The target was thioredoxin from Pseudomonadota: MPLPNPILCVTDASFEEDVLRPPGILLLDFWAPWCAPCRLLAPLLEELAAEYAGGIRVAKINADANAAAVERLAVRSLPTLILWQDGVERERVLGLSNKSRLAAMLDRYLED

The starting nanobody, numbered sequentially like the target, was: QVQLQESGGGLVQPGGSLRLSCAASGSTVSDNVNGWYRQVPGKERELVATIEPDGSTNFADSARGRFTISRGNAKNTVYLQMNNLKPEDTAVYYCWSFDMYYRGERTWGQGTQVTVSS

The two are predicted to dock like this:
């Protein structure tokens, strides 16, 4: 039975434990409630989380509520996706992207 | 290119009121998300209020019930009305604008100082 892969809510307080310390692949979405393209991206990330269960984790972080993370990572646009591997930033995707592009990116990090 | 000019800051006694203005050029305020941040020296910026193109508004807990945000479309200006001001409201207030069709970045004003002191 596959494990559920719910999207994790990251905060400034949880950033180290949720993003930096865990091994493996994490796709982190910087968003805001007022950001219409962020709202369009959300269902695509839900689909990807389900399809890549067991291979990646997907998380989101509200950019207006978590200023320390935004400053630390120099996030200037929304949405911004950052792909992490073993706590190290590997790639960024700026702006709205489609599911096929994101899936292709994830596949590069899961090739076995 | 979008440019934002804040005005209306100043010194006020506790319990007083100020109205901040954010005049925009290079874009139409009713087409954008607009908002206000504030920053106390030595602290990180915090969101104060937002207004979306459909008129939806949101406020930080510290501002809710005391502040209102609105647009004057004829003057292409966003307003922040601040009532019942407290010393902890002392900060530099920055307006910002977000156009989802242009780069996905926020454009920021230069800031206006609000000082609430007895």
């Amino acid at each position: 039975m596959p494990l559920p892969n719910p999207i994790l809510c990251v905060t400034d307080a949880s950033f180290e434990e949720d993003v930096l310390r865990p091994p493996g692949i994490l796709l982190l979405d910087f968003w805001a409630p007022w950001c219409a393209p962020c709202r369009l991206l959300a269902p695509l990330l839900e689909e990807l989380a389900a399809e890549y269960a067991g291979g990646i984790r997907v998380a989101k972080i509200n950019a207006d509520a978590n200023a320390a993370a935004v400053e630390r990572l120099a996030v200037r646009s929304l949405p911004t996706l950052i792909l992490w591997q073993d706590g190290v930033e590997r790639e960024r995707v700026l702006g709205l992207s489609n599911k096929s592009r994101l899936a292709a990116m994830l596949d590069r990090y899961l090739e076995d | 290119q979008v440019q934002l000019q804040e005005s209306g800051g100043g010194l006020v006694q506790p319990g007083g009121s100020l109205r901040l203005s954010c005049a925009a050029s290079g874009s139409t305020v009713s087409d954008n998300v607009n908002g206000w941040y504030r920053q106390v020296p030595g602290k990180e910026r915090e969101l104060v209020a937002t207004i979306e193109p459909d008129g939806s508004t949101n406020f930080a807990d510290s501002a809710r019930g005391r502040f209102t945000i609105s647009r004057g479309n004829a003057k292409n200006t966003v307003y922040l009305q601040m009532n019942n001001l407290k010393p902890e409201d002392t900060a530099v207030y920055y307006c910002w604008s977000f156009d989802m069709y242009y780069r996905g970045e926020r454009t920021w004003g230069q800031g206006t100082q609000v000082t609430v002191s007895s």

All structures and effects described here came from computational predictions of the binding interface, and none was measured.

The first variant, p.Val33Thr/p.Phe98Ser, was predicted to weaken binding severely relative to the starting design, our incumbent. The nanobody's Val33, in CDR1, had rested against the target's Trp34, while Phe98, in CDR3, had covered Trp34, Cys35 and Pro37. With both made more polar, no reliable pose emerged. Loss of hydrophobic cover was a plausible cause, though neither replacement could be blamed individually.

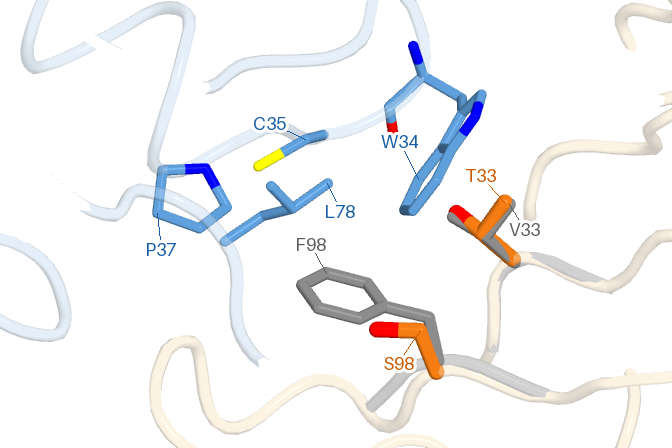
The p.Val33Thr/p.Phe98Ser variant on the incumbent's pose, with old side chains gray, new ones orange, and target Trp34, Cys35, Pro37 and Leu78 blue. Only one of the repeated predictions is pictured each time, with dashes for its possible hydrogen bonds; the description keeps to bonds found in a majority of the models.

Further along CDR3, p.Arg106Lys gave a large predicted loss. The arginine had done two jobs, lying against target Trp34 and forming a salt bridge with target Asp64. Lysine kept the charge, yet the complex became uncertain, suggesting that arginine's reach or its flat guanidinium group mattered too.

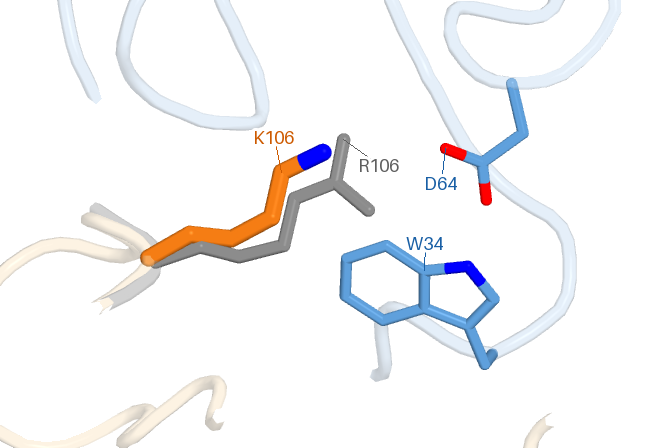
Overlay of p.Arg106Lys on the incumbent's pose, beside target Trp34 and Asp64.

Next, p.Phe98Tyr was predicted to impair binding sharply. It added just one hydroxyl to the ring that had met target Trp34, Cys35 and Pro37, but the nanobody could no longer be placed with confidence. In this version of the loop, the polar group was perhaps hard to accommodate.

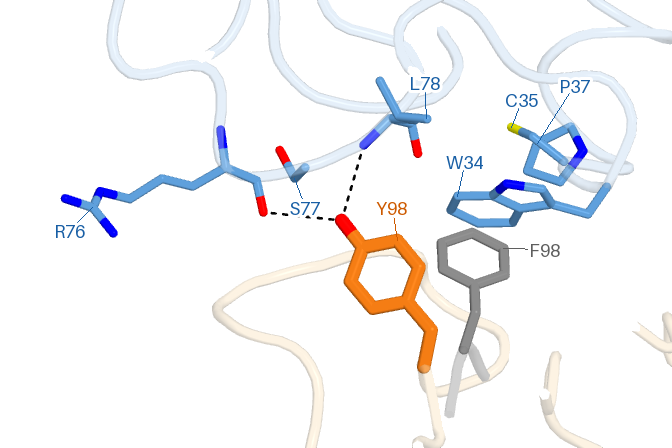
The p.Phe98Tyr replacement among target Trp34, Cys35, Pro37 and Leu78.

With p.Arg106Gln, the predicted loss was again large. Glutamine could offer hydrogen bonds but, being neutral, could not reproduce the salt bridge to target Asp64. No dependable pose remained.

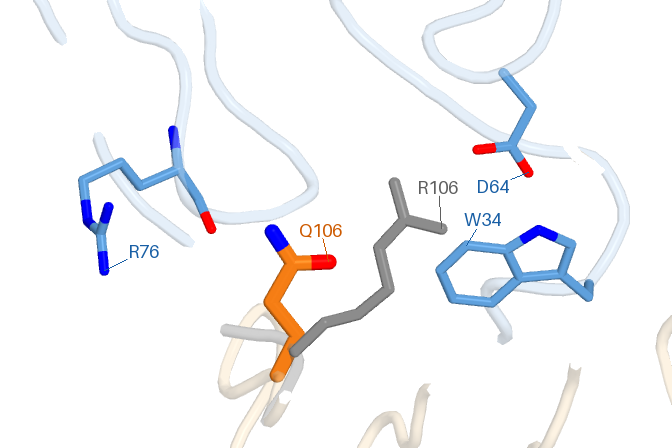
Overlay of p.Arg106Gln on the incumbent's pose, near target Trp34, Asp64 and Arg76.

Next door in CDR3, p.Glu105Tyr was predicted to weaken binding greatly. The glutamate had lain against the target's loop residues Arg76 and Ser77, while tyrosine left the arrangement in doubt. An acid may have suited the neighborhood of Arg76, although no salt bridge had been modelled there.

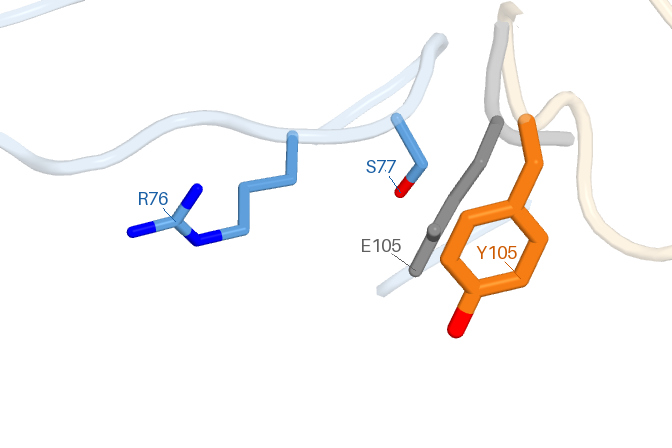
The p.Glu105Tyr replacement beside target Arg76 and Ser77.

The p.Arg106Trp variant brought a steep predicted loss and no credible pose. An indole might in principle have stacked on target Trp34, but it was bulky and offered no positive charge to Asp64.

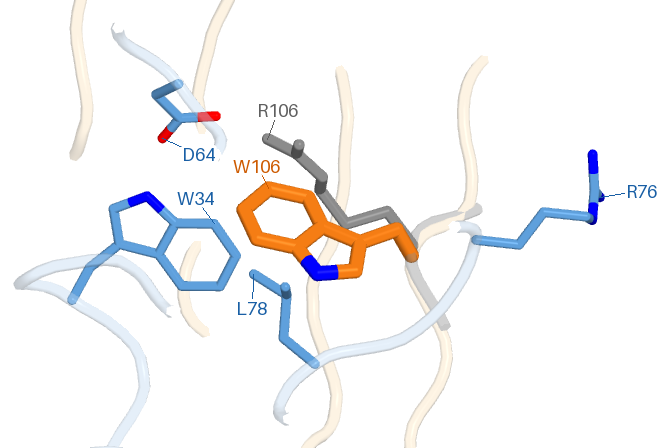
Target Trp34, Asp64, Arg76 and Leu78 around p.Arg106Trp, superimposed on the incumbent's pose.

Then p.Phe98Leu was predicted to impair binding heavily. Leucine preserved the hydrophobic character of the position, but the complex could not be modelled reliably. The patch formed by target Trp34, Cys35 and Pro37 seemed to need the broad face of a ring.

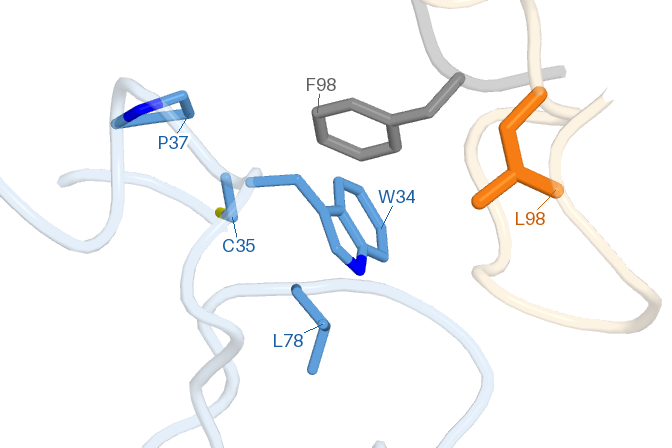
The p.Phe98Leu replacement with target Trp34, Cys35, Pro37 and Leu78.

At the start of CDR3, p.Trp96Phe produced a large predicted loss. The nanobody's tryptophan had pressed against the target's Trp34, and the smaller ring yielded no trustworthy pose. Aromatic character alone was apparently insufficient.

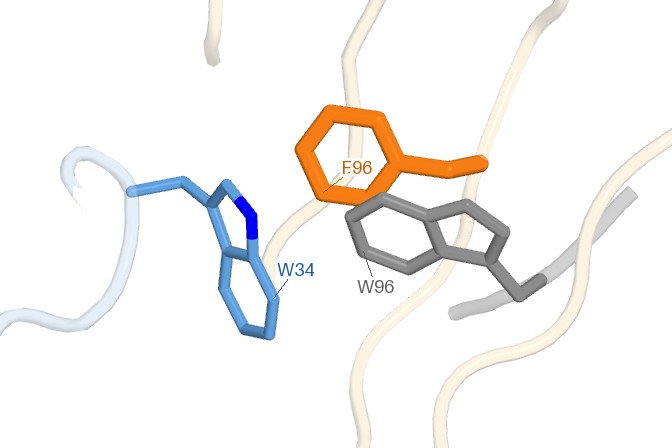
The p.Trp96Phe replacement next to target Trp34.

Binding was also predicted to weaken drastically with p.Arg106Tyr, whose placement was uncertain. Basic, neutral polar and aromatic substitutes had now all fallen short, suggesting that arginine was unusually suited to engaging target Trp34 and Asp64 at once.

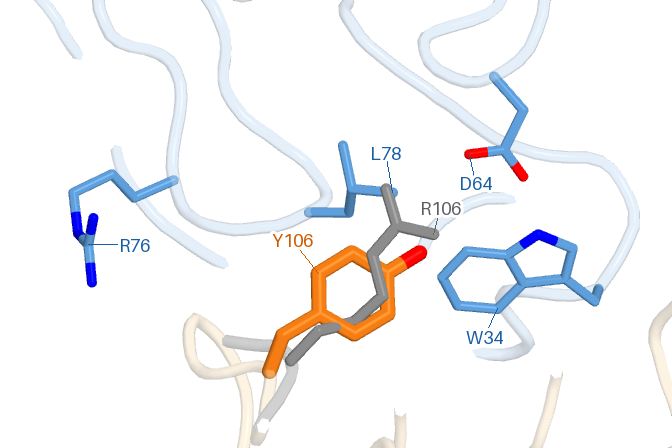
Overlay of p.Arg106Tyr on the incumbent's pose, near target Trp34, Asp64, Arg76 and Leu78.

The p.Trp96Tyr variant was predicted to impair binding severely. Like phenylalanine, tyrosine gave no convincing complex, so the contact with target Trp34 probably depended on the size and shape of the full indole.

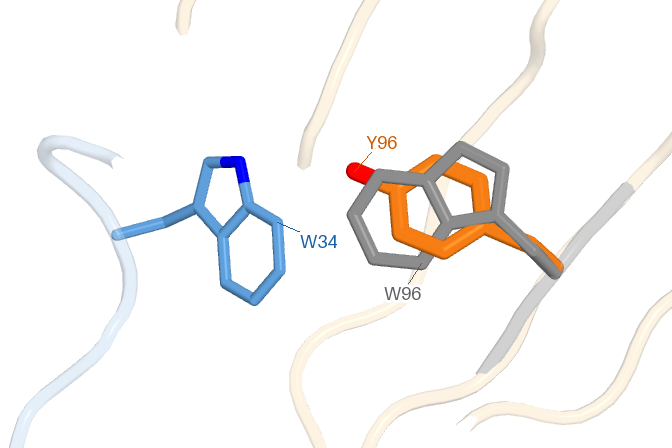
Target Trp34 beside p.Trp96Tyr, superimposed on the incumbent's pose.

With p.Glu105Asp came a large predicted loss. Aspartate retained the charge but was one methylene shorter, and the pose became unreliable. Reaching target Arg76 and Ser77 may have required glutamate's length. The starting design remained the incumbent.

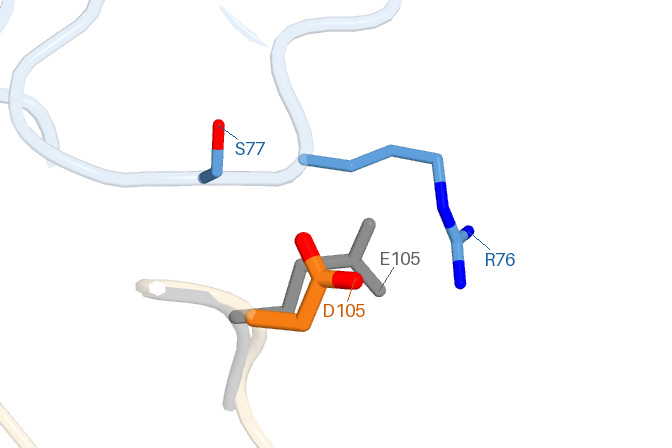
Overlay of p.Glu105Asp on the incumbent's pose, beside target Arg76 and Ser77.

Also in CDR3, p.Arg103Asn was predicted to strengthen binding. Both the old and new side chains only grazed target Ser77, so the contacts did not explain the gain. This variant became the incumbent, and Asn103 was carried forward.

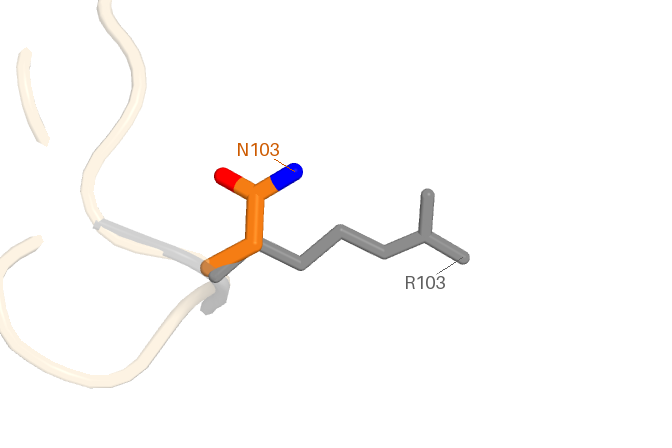
The p.Arg103Asn replacement, with no target residue near enough to be drawn.

On that background, p.Phe98Tyr/p.Gly104Tyr was predicted to improve binding. In CDR3, Gly104 had offered only a backbone-to-backbone hydrogen bond with target Leu78. Tyr104 kept that bond and laid its ring against target Pro37, Gly95 and Leu96. Meanwhile, Tyr98 stayed on Trp34, exchanged its contacts with Cys35 and Pro37 for Leu78, and hydrogen-bonded to the Leu78 backbone. Since Tyr98 alone had fared badly, its value seemed to depend on its neighbors, whether Tyr104, Asn103 or both. The two tyrosines passed into the new incumbent.

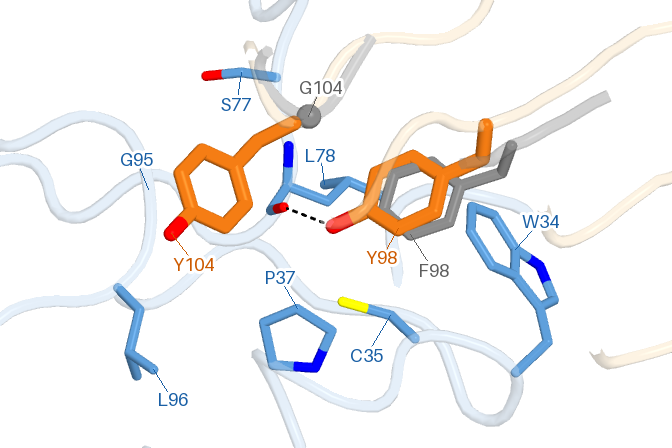
The p.Phe98Tyr/p.Gly104Tyr replacements among target Trp34, Pro37, Leu78, Gly95 and Leu96.

Against this incumbent, p.Tyr104Arg showed a heavy predicted loss. A flexible, charged side chain took the place of the ring covering target Pro37, Gly95 and Leu96, and no secure pose was found. That largely nonpolar surface was probably a poor home for a charge.

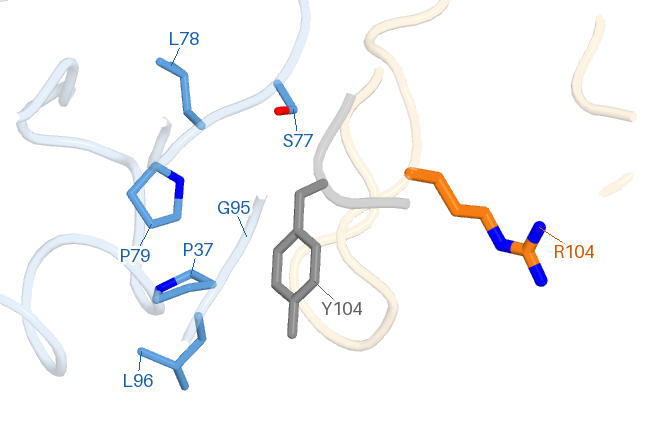
Overlay of p.Tyr104Arg on the incumbent's pose, near target Pro37, Leu78, Gly95 and Leu96.

The pair p.Tyr98Leu/p.Arg106Asp was predicted to weaken binding greatly, leaving the complex unresolved. Leucine lacked the ring and hydroxyl that had served target Trp34 and Leu78, while aspartate put a negative charge where target Asp64 had enjoyed a positive partner. Either change could have been enough.

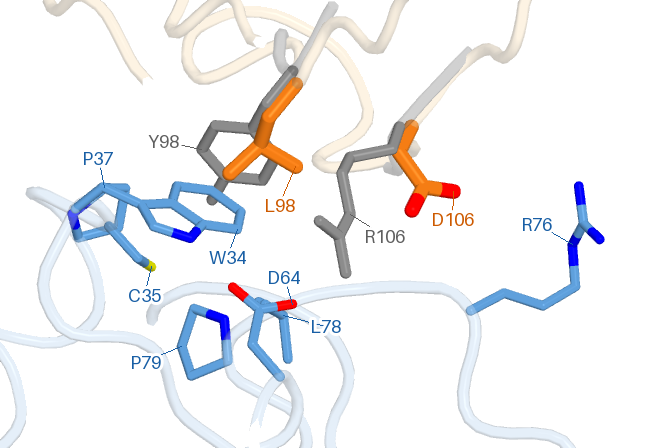
Target Trp34, Pro37, Asp64 and Leu78 around p.Tyr98Leu/p.Arg106Asp, superimposed on the incumbent's pose.

For p.Tyr104Ala, the predicted loss was large as well. Here the contacts could still be read: the backbone hydrogen bond to target Leu78 survived, but the packing against Pro37, Gly95 and Leu96 vanished. This separated the side chain's role from the backbone's, and was the clearest evidence that the Tyr104 ring itself contributed.

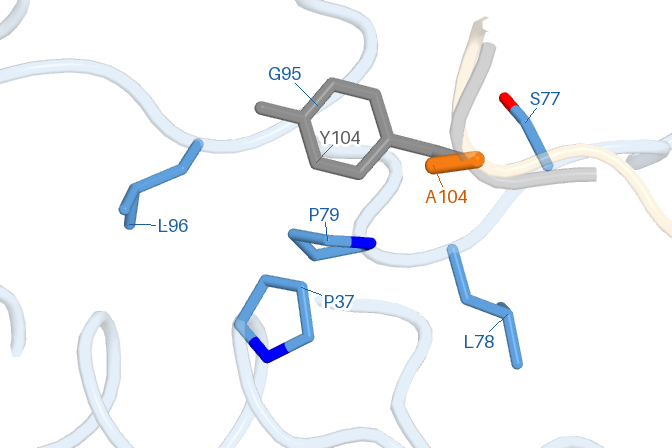
The p.Tyr104Ala replacement with target Pro37, Leu78, Gly95 and Leu96.

Together, p.Val33Thr/p.Tyr104Asp were predicted to impair binding sharply. Threonine introduced a hydroxyl where valine had met target Trp34, and aspartate swapped the ring on Pro37, Gly95 and Leu96 for a short acid. The nanobody had no reliable placement, plausibly because polar groups are costly to bury against nonpolar surfaces, but the two effects could not be separated.

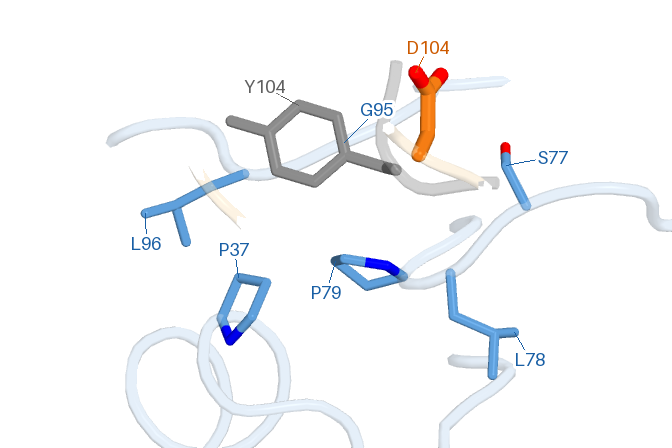
The p.Tyr104Asp replacement near target Pro37, Leu78, Gly95 and Leu96.

A large predicted loss followed p.Tyr98Glu. Tyrosine had combined packing on target Trp34 and Leu78 with a hydrogen bond to the Leu78 backbone. Glutamate gave no dependable complex, in keeping with the apparent need for a ring at this position.

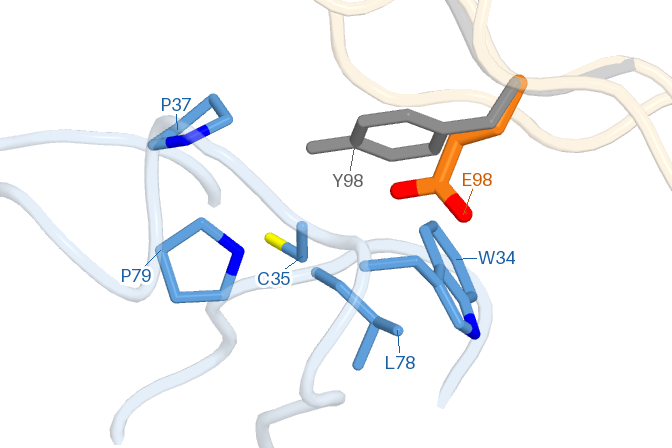
Overlay of p.Tyr98Glu on the incumbent's pose, among target Trp34, Cys35, Pro37 and Leu78.

The CDR3 replacement p.Met100Glu was predicted to strengthen binding. Methionine had touched Ala36 and Pro37 in a target helix, whereas glutamate touched only Pro37. A favorable longer-range attraction to target Arg39 was conceivable, but Glu100 formed no salt bridge, and the contacts alone did not account for the result. This variant became the incumbent.

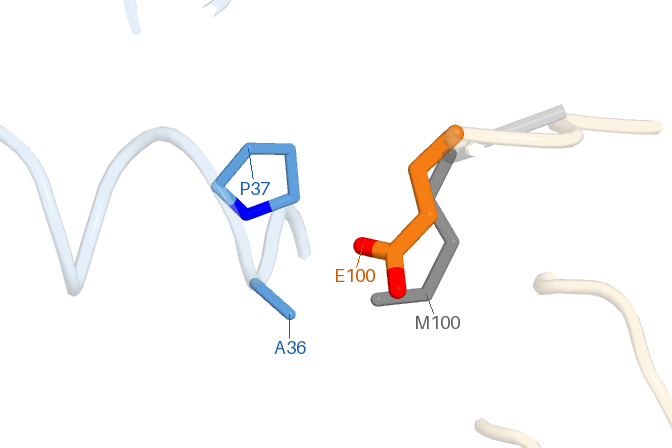
The p.Met100Glu replacement beside target Ala36 and Pro37.

The best design overall thus carried p.Phe98Tyr/p.Met100Glu/p.Arg103Asn/p.Gly104Tyr, with a confidently modelled interface and a large predicted gain over the start. Its sequence was: QVQLQESGGGLVQPGGSLRLSCAASGSTVSDNVNGWYRQVPGKERELVATIEPDGSTNFADSARGRFTISRGNAKNTVYLQMNNLKPEDTAVYYCWSYDEYYNYERTWGQGTQVTVSS

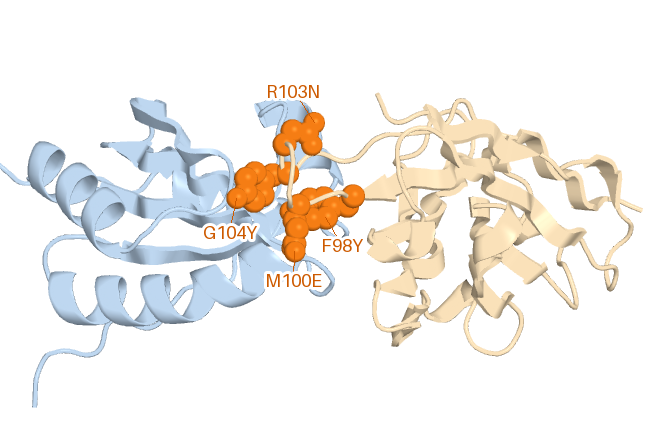
The whole final complex, with the target pale blue, the nanobody pale orange and the side chains changed from the start as orange spheres.

So what did this thioredoxin want from a binder? The predictions favored enclosing its Trp34, which in the final model was contacted by the nanobody's Val33, Thr50, Glu52, Trp96, Tyr98 and Arg106. Among the side chains tried, they preferred a full indole at 96, an aromatic ring at 98, and arginine at 106, where it also paired with target Asp64. The nanobody's framework Tyr37 and Leu47 met that same aspartate, and its Glu52 formed a salt bridge with target Arg39, although these three positions were never varied.

The predictions also favored hydrogen bonds to the backbone of target Leu78, with aromatic packing alongside. The nanobody's Tyr104 supplied one through its own backbone while covering target Pro37, Gly95 and Leu96. Tyr98 supplied another and, in the final model, lay on target Trp34 and Pro37, but it was favored only in the company of Tyr104 and Asn103. Glutamate was preferred at 105, against target Arg76 and Ser77, while Glu100 and Asn103 brought predicted gains for less evident reasons.

What the predictions discouraged was shrinking the rings at nanobody positions 96, 98 and 104, placing a charge at 98 or 104, and assuming that a similar side chain would do. Even lysine for Arg106 and aspartate for Glu105, each preserving the charge, brought large predicted losses.